Swapping residues in a nanobody against an AraC/XylS-type protein

Target, the HTH araC/xylS-type domain-containing protein of Anaeromicropila herbilytica: MIEGIAVNYYERIQKSIDFMEDNLENDIKVEAIAKEAFISASSFYRIFFSITGYQAKEYLINRRISRASKDLKEEQSKVME

Starting nanobody, numbered sequentially along the chain: QVQLQESGGGLVQAGGSLRLSCAASGSDIDRYDMGWYRQAPGKEREFVAGINVIGRTKYADSVKGRFTISRDNDTVYLQMNSLKPEDTAVYYCAAGRVILALLRGAYPYWGQGTQVTVSS

Predicted complex (target, then binder):
């Protein structure tokens, strides 16, 4: 377990991402997202960015837009069929 | 549960161009960081280019300015210009969910690879 600490942070950030995915349609605060990772809100911004290369807010915006685009495509497909 | 299929490899003269494609299928592929790696004979697999879920890109120093990675939902492209003989390698597409490991190769999903051969 040479990288146990680093693996633990990756798993924690993955939990925060899963939480965001489960709540894309809900109003969620960064404090709740950080809590899912067991990371303080003040530390969460730096740790999330260092692991992912983007901010949690950027992830949420991108995922909400992507989900909305996919839903529109499926509705258009139903109408055309 | 992600499947990756590369295409677009081949033989090209030095100075030429190729465009590689990686068709990805599986659950919510737009949630994945994706990248290209390459392996020349007798060498270790090395990072070439990556694009994360928000579209931010990274490149190996050896390809900056010549290669461009882009994505269109479930397909990732690698435009390779000004090709050199040292670019000869098998090119692999890789995908990983939410873990940014572009420089470490820590992706759980890999394609079968496509051969790129650059002759002088």
């Amino acid at each position: 377990m040479i990288e146990g600490i680093a693996v633990n942070y990756y798993e924690r950030i993955q939990k925060s991402i899963d939480f965001m995915e489960d709540n894309l349609e809900n109003d969620i605060k960064v404090e709740a997202i950080a809590k899912e990772a067991f990371i303080s809100a003040s530390s969460f911004y730096r740790i999330f960015f260092s692991i992912t290369g983007y901010q949690a807010k950027e992830y949420l915006i991108n995922r909400r837009i992507s989900r909305a685009s996919k839903d529109l495509k499926e509705e258009q497909s139903k109408v055309m069929e | 549960q992600v499947q990756l299929q590369e295409s677009g490899g081949g033989l090209v003269q030095a100075g030429g161009s190729l465009r590689l494609s990686c068709a990805a299928s599986g659950s919510d592929i737009d949630r994945y960081d994706m990248g290209w790696y390459r392996q020349a004979p007798g060498k270790e697999r090395e990072f070439v280019a990556g694009i994360n879920v928000i579209g931010r890109t990274k490149y190996a120093d050896s390809v900056k300015g010549r290669f461009t990675i882009s994505r269109d939902n479930d397909t990732v492209y690698l435009q390779m210009n000004s090709l050199k003989p040292e670019d000869t390698a098998v090119y692999y597409c890789a995908a990983g969910r939410v873990i940014l490991a572009l420089l470490r190769g820590a992706y759980p999903y890999w394609g079968q690879g496509t051969q790129v051969t650059v002759s002088s």

All structures and binding changes described here were computed predictions, not laboratory measurements.

Round 1. The starting design, as first incumbent, received R31S+R56V. In CDR1, R31 formed a salt bridge with target E21 and lay against the like-charged target R63. In CDR2, R56 paired with target E58 and hydrogen-bonded to the backbone of target G53. With these swaps introduced, the predicted verdict for binding was impairment. The variant could not be placed reliably on the target. Lost charge pairing may have contributed, but neither swap could be singled out.

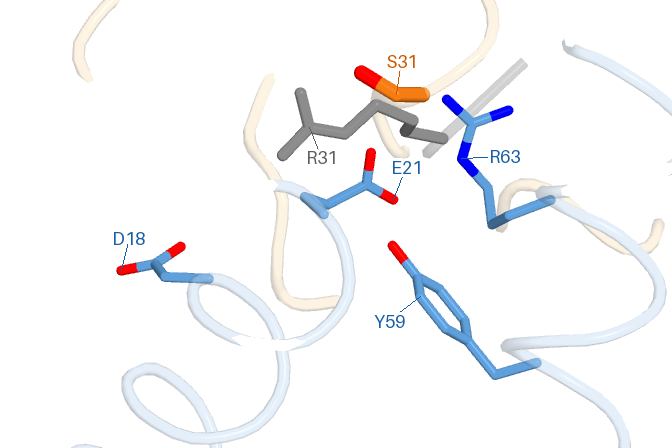
R31S, with the old side chain in gray, the new one in orange, and target D18, E21, Y59 and R63 in blue. These views use one predicted model apiece and draw its polar contacts as dashes; the text counts only contacts that most of the models share.

Round 2. D30E+I99Y altered a CDR1 aspartate that paired with target R63 and hydrogen-bonded to target S66, and a CDR3 isoleucine that grazed target Q14. The computed outcome, compared with the incumbent, was a wash. E30 kept the salt bridge and rested against S66, while Y99 only brushed target T52. Preserving the negative charge probably made the longer side chain at 30 acceptable. The starting design stayed.

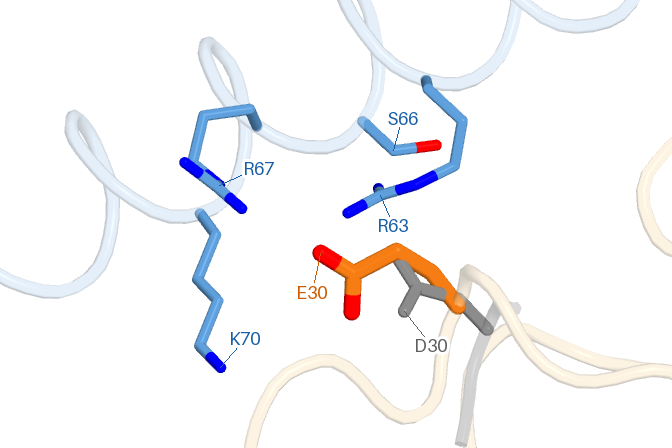
D30E beside target R63, S66, R67 and K70.

Round 3. In D28S+I54E, the CDR1 residue D28 had only skimmed target K70, whereas I54 in CDR2 packed against target Y54, E58 and N62. In terms of predicted binding, the pair was a large step backward. No dependable pose emerged. A carboxylate placed beside an aromatic ring and the target's own E58 was a plausible cause, although D28S could have contributed.

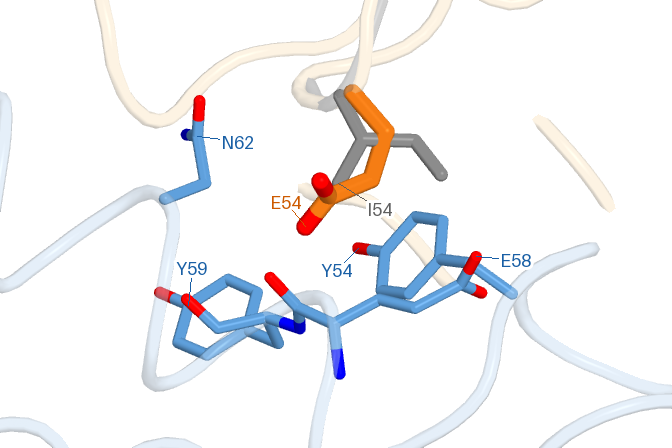
I54E laid onto the earlier design's pose, with target Y54, E58, Y59 and N62.

Round 4. I54L+V98P changed the same CDR2 isoleucine, along with a CDR3 valine that rested on target I17. Compared with the incumbent, it produced tighter modelled binding. The pose shifted: L54 packed against target Y54, Y59 and N62, and P98 stayed on I17. Binder D28 and D30 both gained salt bridges with target R67, and D30 reached target K70, while D30 left target S66 and binder N52 loosened from target Y54. Leucine's different branching, proline's stiffening of the loop, or both may have seated the nanobody better. This variant became the incumbent.

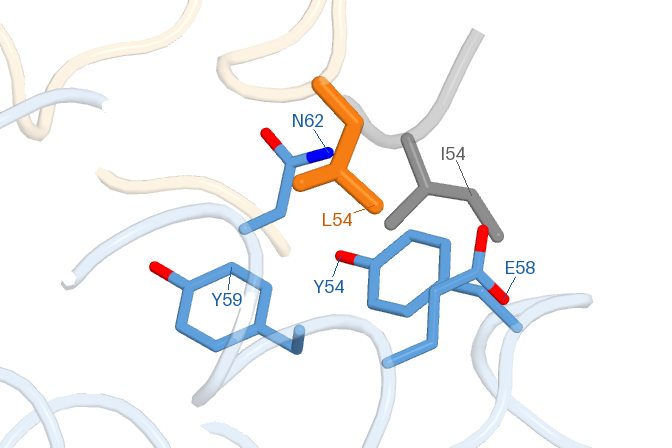
I54L among target Y54, E58, Y59 and N62.

Round 5. D28E+R97Y+L103Q involved D28, now paired with target R67, and two CDR3 residues. R97 packed on target Q14 and paired with target D18, and L103 lightly touched target I51 and T52. What the combination did, basically, was reduce predicted binding. E28 and Y97 made only glancing contacts, Q103 lay against target Y10, and binder I99 lost its packing on target I13 and Q14. The weakened link to R67 or the disturbed CDR3 packing could have been responsible. The swaps were dropped.

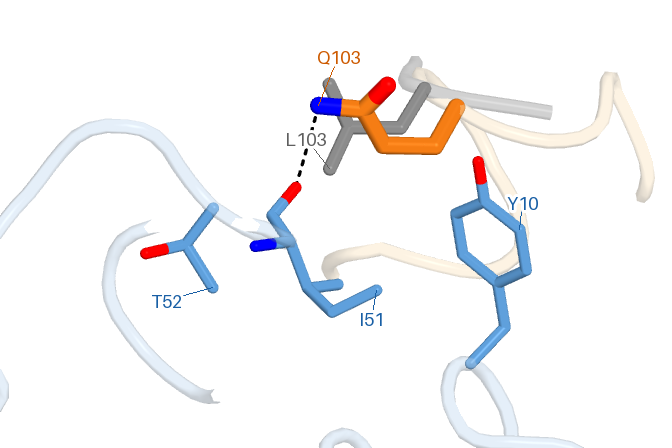
L103Q near target Y10, I51 and T52.

Round 6. Here D30N+L100V was examined. D30 paired with target R63 and R67 and lay against target K70, while the backbone of L100, in CDR3, hydrogen-bonded to target Q14. Modelled binding was diminished. N30 managed only a hydrogen bond to target S66, and V100 had no lasting contact. Binder D28 picked up target R63, but binder R31 lost a salt bridge with target D22. A neutral amide probably suited this basic patch less well than an acid, though the shorter residue at 100 may also have mattered. The incumbent held.

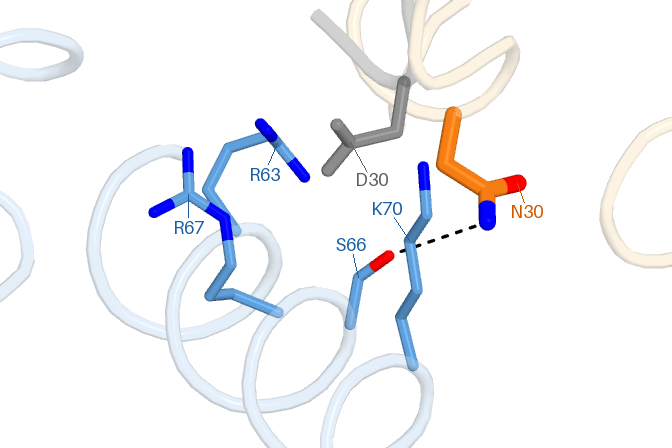
D30N with target R63, S66, R67 and K70.

Round 7. N52D+R97A+I99V came next. N52 in CDR2 grazed target Y54, and R97 still contacted target Q14 and D18. I99 packed against target Y10, I13, Q14, I17 and T52, with a backbone hydrogen bond to Q14. With the swaps in place, the computed verdict was improvement. D52 hydrogen-bonded to target Y54, A97 stayed on Q14, and V99 kept Y10 and Q14, including the backbone bond. Binder L54 reached target R63, and binder R56 moved its hydrogen bond to the backbone of target T52. Aspartate is a good acceptor for a tyrosine hydroxyl, and smaller CDR3 side chains may have eased the fit, but the credit could not be divided. All three were carried forward, despite the lost salt bridge with D18.

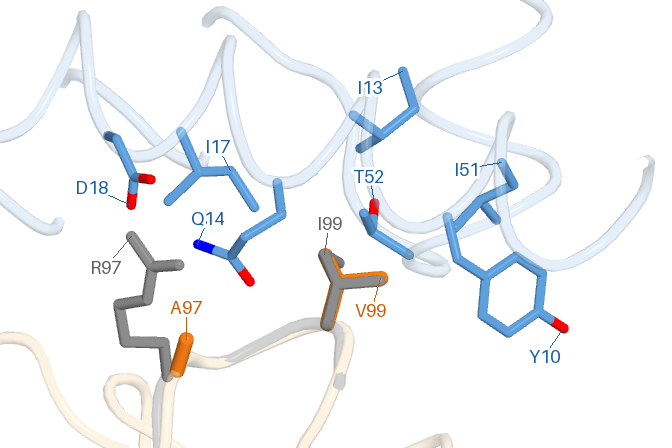
I99V and R97A facing target Y10, I13, Q14, I17, D18, I51 and T52.

Round 8. V53I added one carbon to a CDR2 valine that packed against target Y59 and R63. The predicted outcome, set against the incumbent, was a heavy loss. I53 kept those partners and also reached target Y54, but binder D30 left target K70 and binder V99 lost its backbone bond to target Q14. The extra bulk may have levered the other loops out of position, so a new local contact was no guarantee of a better interface. Valine stayed.

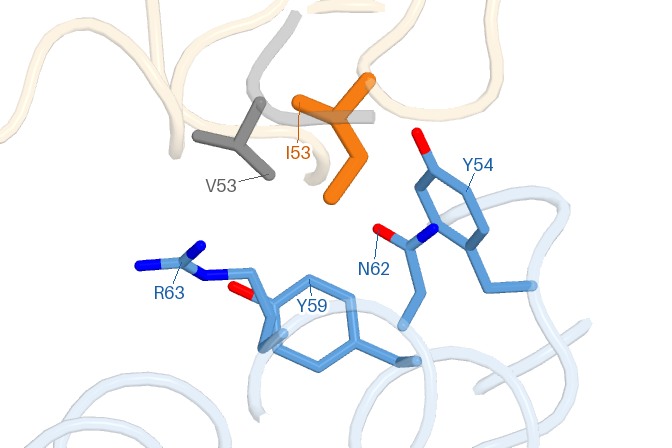
V53I among target Y54, Y59, N62 and R63.

Round 9. V53M+L54Q+R56H rewrote much of CDR2. V53 and L54 together covered target Y54, Y59, N62 and R63, while R56 lay on target Y54 and bonded to the backbone of target T52. For modelled binding, this was a major step backward. The nanobody adopted a different pose in which none of the new residues held a stable contact. The tyrosine-rich surface probably needed compact, nonpolar partners, though no single swap could be blamed. The variant was discarded.

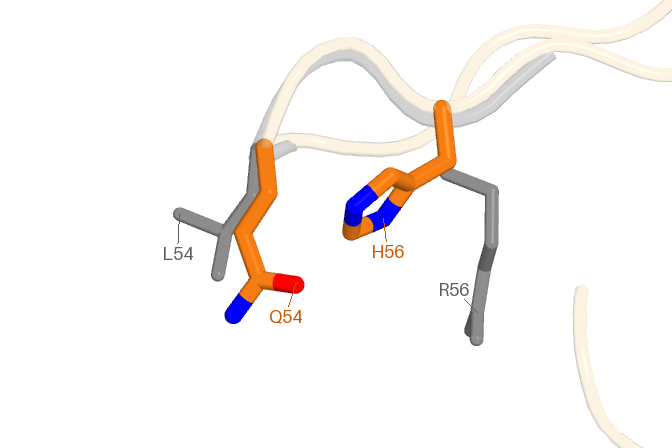
L54Q and R56H with the old binder laid onto the new pose, where no target residue is close enough to be drawn.

Round 10. D30G removed the side chain that paired with target R63 and R67 and rested on target K70. Relative to the incumbent, it produced looser predicted binding. G30 hardly reached R63, and binder D28 took up a salt bridge there. The links from binder R31 to target D22 and from binder D52 to target Y54 also disappeared. Together with the glutamate and asparagine variants, this suggested that negative charge at 30 helped anchor CDR1. Aspartate was kept.

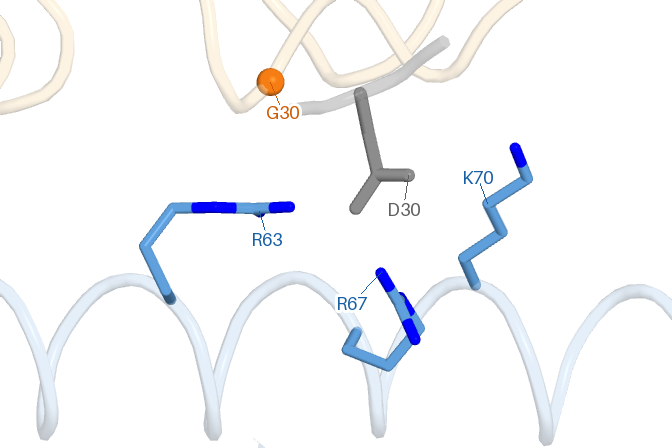
D30G next to target R63, R67 and K70.

Round 11. L54I restored the original residue where leucine packed against target Y54, Y59, N62 and R63. What this swap did was sharply reduce computed binding. I54 retained only target Y54 and N62, and binder D52 lost its hydrogen bond. The two side chains are isomers, so shape was the likely explanation: isoleucine branches next to the backbone, whereas leucine branches farther out, where it could meet Y59 and R63. Leucine remained.

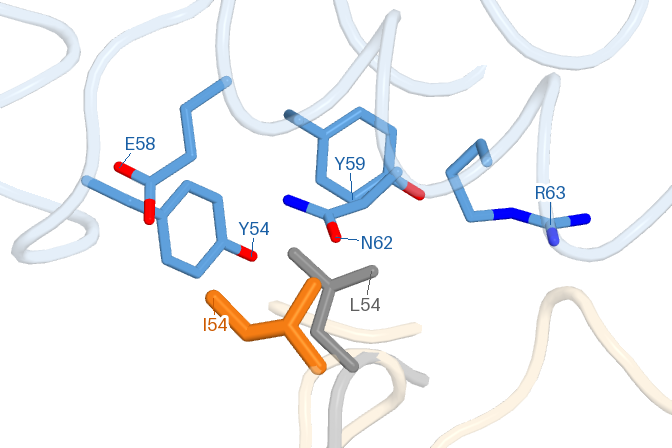
L54I among target Y54, E58, Y59, N62 and R63.

Round 12. This round examined Y107F, which removed a hydroxyl from a CDR3 residue with no persistent target contact. Predicted binding was enhanced by it. F107 also stayed clear of the target, but the loop's contacts changed. Binder P98 took over the backbone hydrogen bond to target Q14, and binder V99 moved from target Y10 and Q14 to target I17 and T52. Direct contacts did not explain the gain, which may have come through loop conformation. The variant became the incumbent.

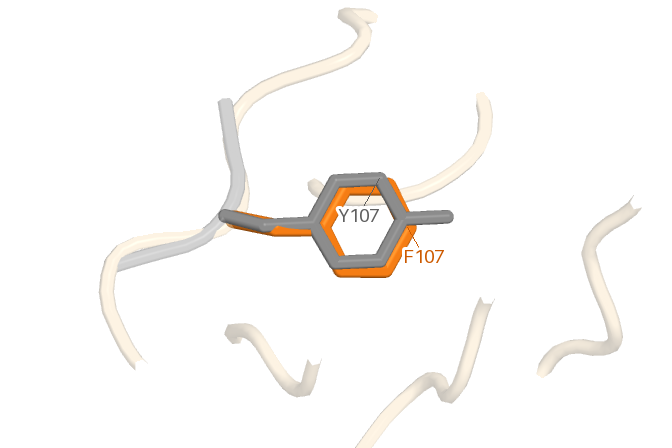
Y107F, with no target residue close enough to be drawn.

Round 13. R104Q replaced a CDR3 arginine that lay against target Y10. Once it was introduced, the modelled verdict was impairment. Q104 still packed on Y10, but binder A97 and P98 lost their contacts with target Q14, and binder V99 slid from target I17 back toward Y10. Arginine's reach, or the attraction of its charge to an aromatic ring, may have held the loop in place. Arginine stayed.

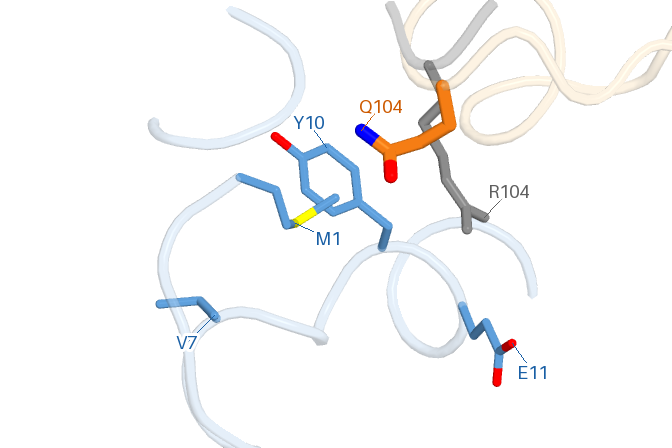
R104Q near target M1, V7, Y10 and E11.

Round 14. R56L+A101G changed R56, which bonded to the backbone of target T52 and packed on target Y54, and A101 in CDR3, which skimmed target Q14. The predicted outcome, compared with the incumbent, was a wash. L56 only brushed Y54, and G101 remained marginal. Unless the swaps offset each other, R56's contacts contributed little in this pose. The incumbent was retained.

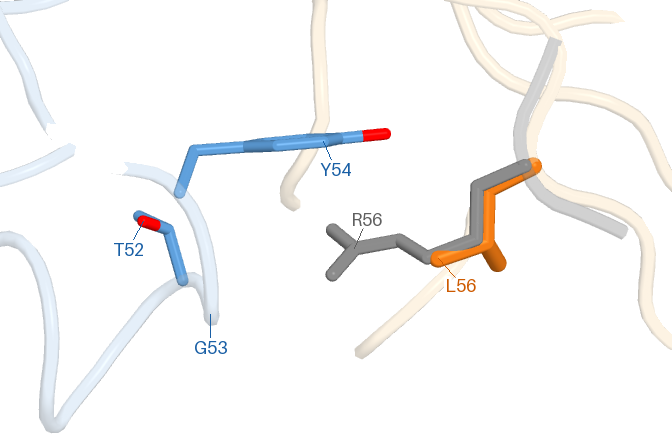
R56L beside target T52, G53 and Y54.

Round 15. R31P+L100P put prolines into two loops. R31 paired with target D18 and D22 and packed on target E21, while L100 nestled among target Y10, I13, Q14 and I51. In terms of computed binding, this was a long step backward. The prediction settled on no trustworthy pose. Removing the salt bridges, shrinking a hydrophobic anchor or constraining either backbone could each have caused this. Neither proline was kept.

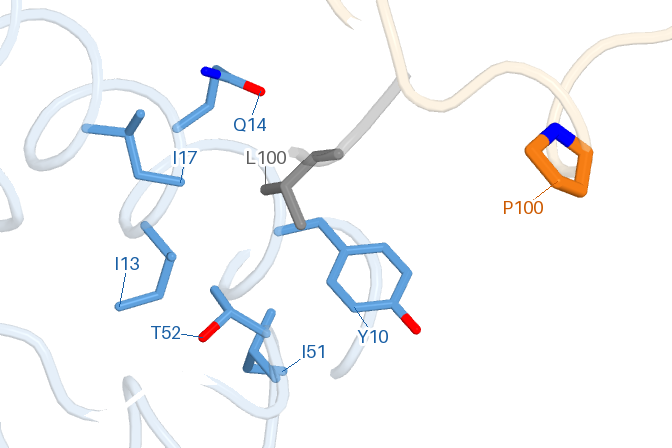
L100P laid onto the earlier design's pose, with target Y10, I13, Q14, I17, I51 and T52.

Round 16. P98H replaced the proline that packed on target I17 and hydrogen-bonded through its backbone to target Q14. Compared with the incumbent, it produced much looser predicted binding. H98 made only faint contact with both, and neighboring V99 came away from target T52 and Y54. Since valine and proline had both packed on I17, the site probably preferred a small nonpolar residue to a larger, polar ring. Proline stayed.

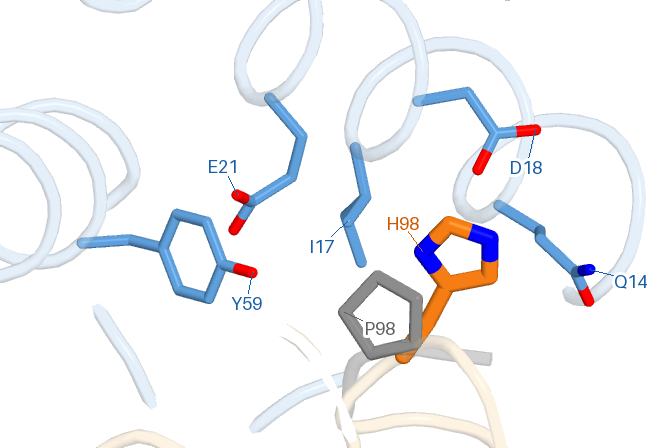
P98H with target Q14, I17, D18, E21 and Y59.

The best design was the one from round 12, carrying N52D+I54L+R97A+V98P+I99V+Y107F. Its interface was modelled with confidence, and its predicted binding was far better than that of the starting design.

Final nanobody: QVQLQESGGGLVQAGGSLRLSCAASGSDIDRYDMGWYRQAPGKEREFVAGIDVLGRTKYADSVKGRFTISRDNDTVYLQMNSLKPEDTAVYYCAAGAPVLALLRGAFPYWGQGTQVTVSS

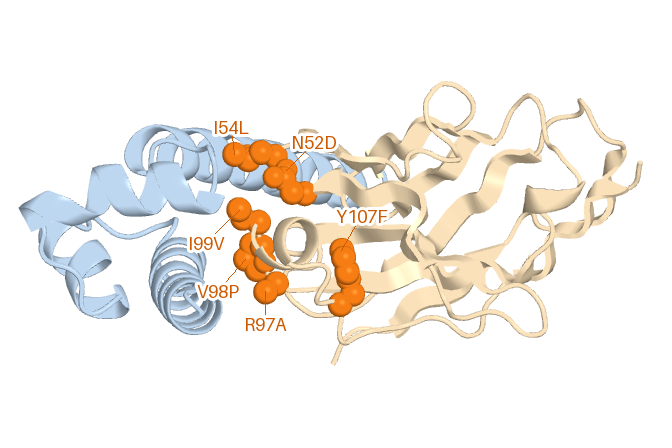
The final complex, with the target in pale blue, the binder in pale orange, and the side chains that differ from the start as orange spheres.

The predictions favored a binder with a closely fitted nonpolar core and complementary charges beside it. In CDR1, that meant an acid at 30, supported by D28, facing target R63, R67 and K70, and R31 facing target D18, E21 and D22, although R31 was never changed alone. In CDR2, it meant valine at 53 and leucine at 54 against the surface formed by target Y54, Y59, N62 and R63, with D52 hydrogen-bonding to target Y54. In CDR3, compact P98 and V99 covered target I17, L100 filled the patch around target Y10, I13 and I51, and R104 lay on target Y10, with F107 apparently helping indirectly. Binder positions 56 and 101 seemed more forgiving, and the best design did without a salt bridge from 97. The predictions argued against neutralizing 30, enlarging 53, putting isoleucine or polar residues at 54, placing a bulky polar ring at 98, or trading the arginine at 104 for glutamine.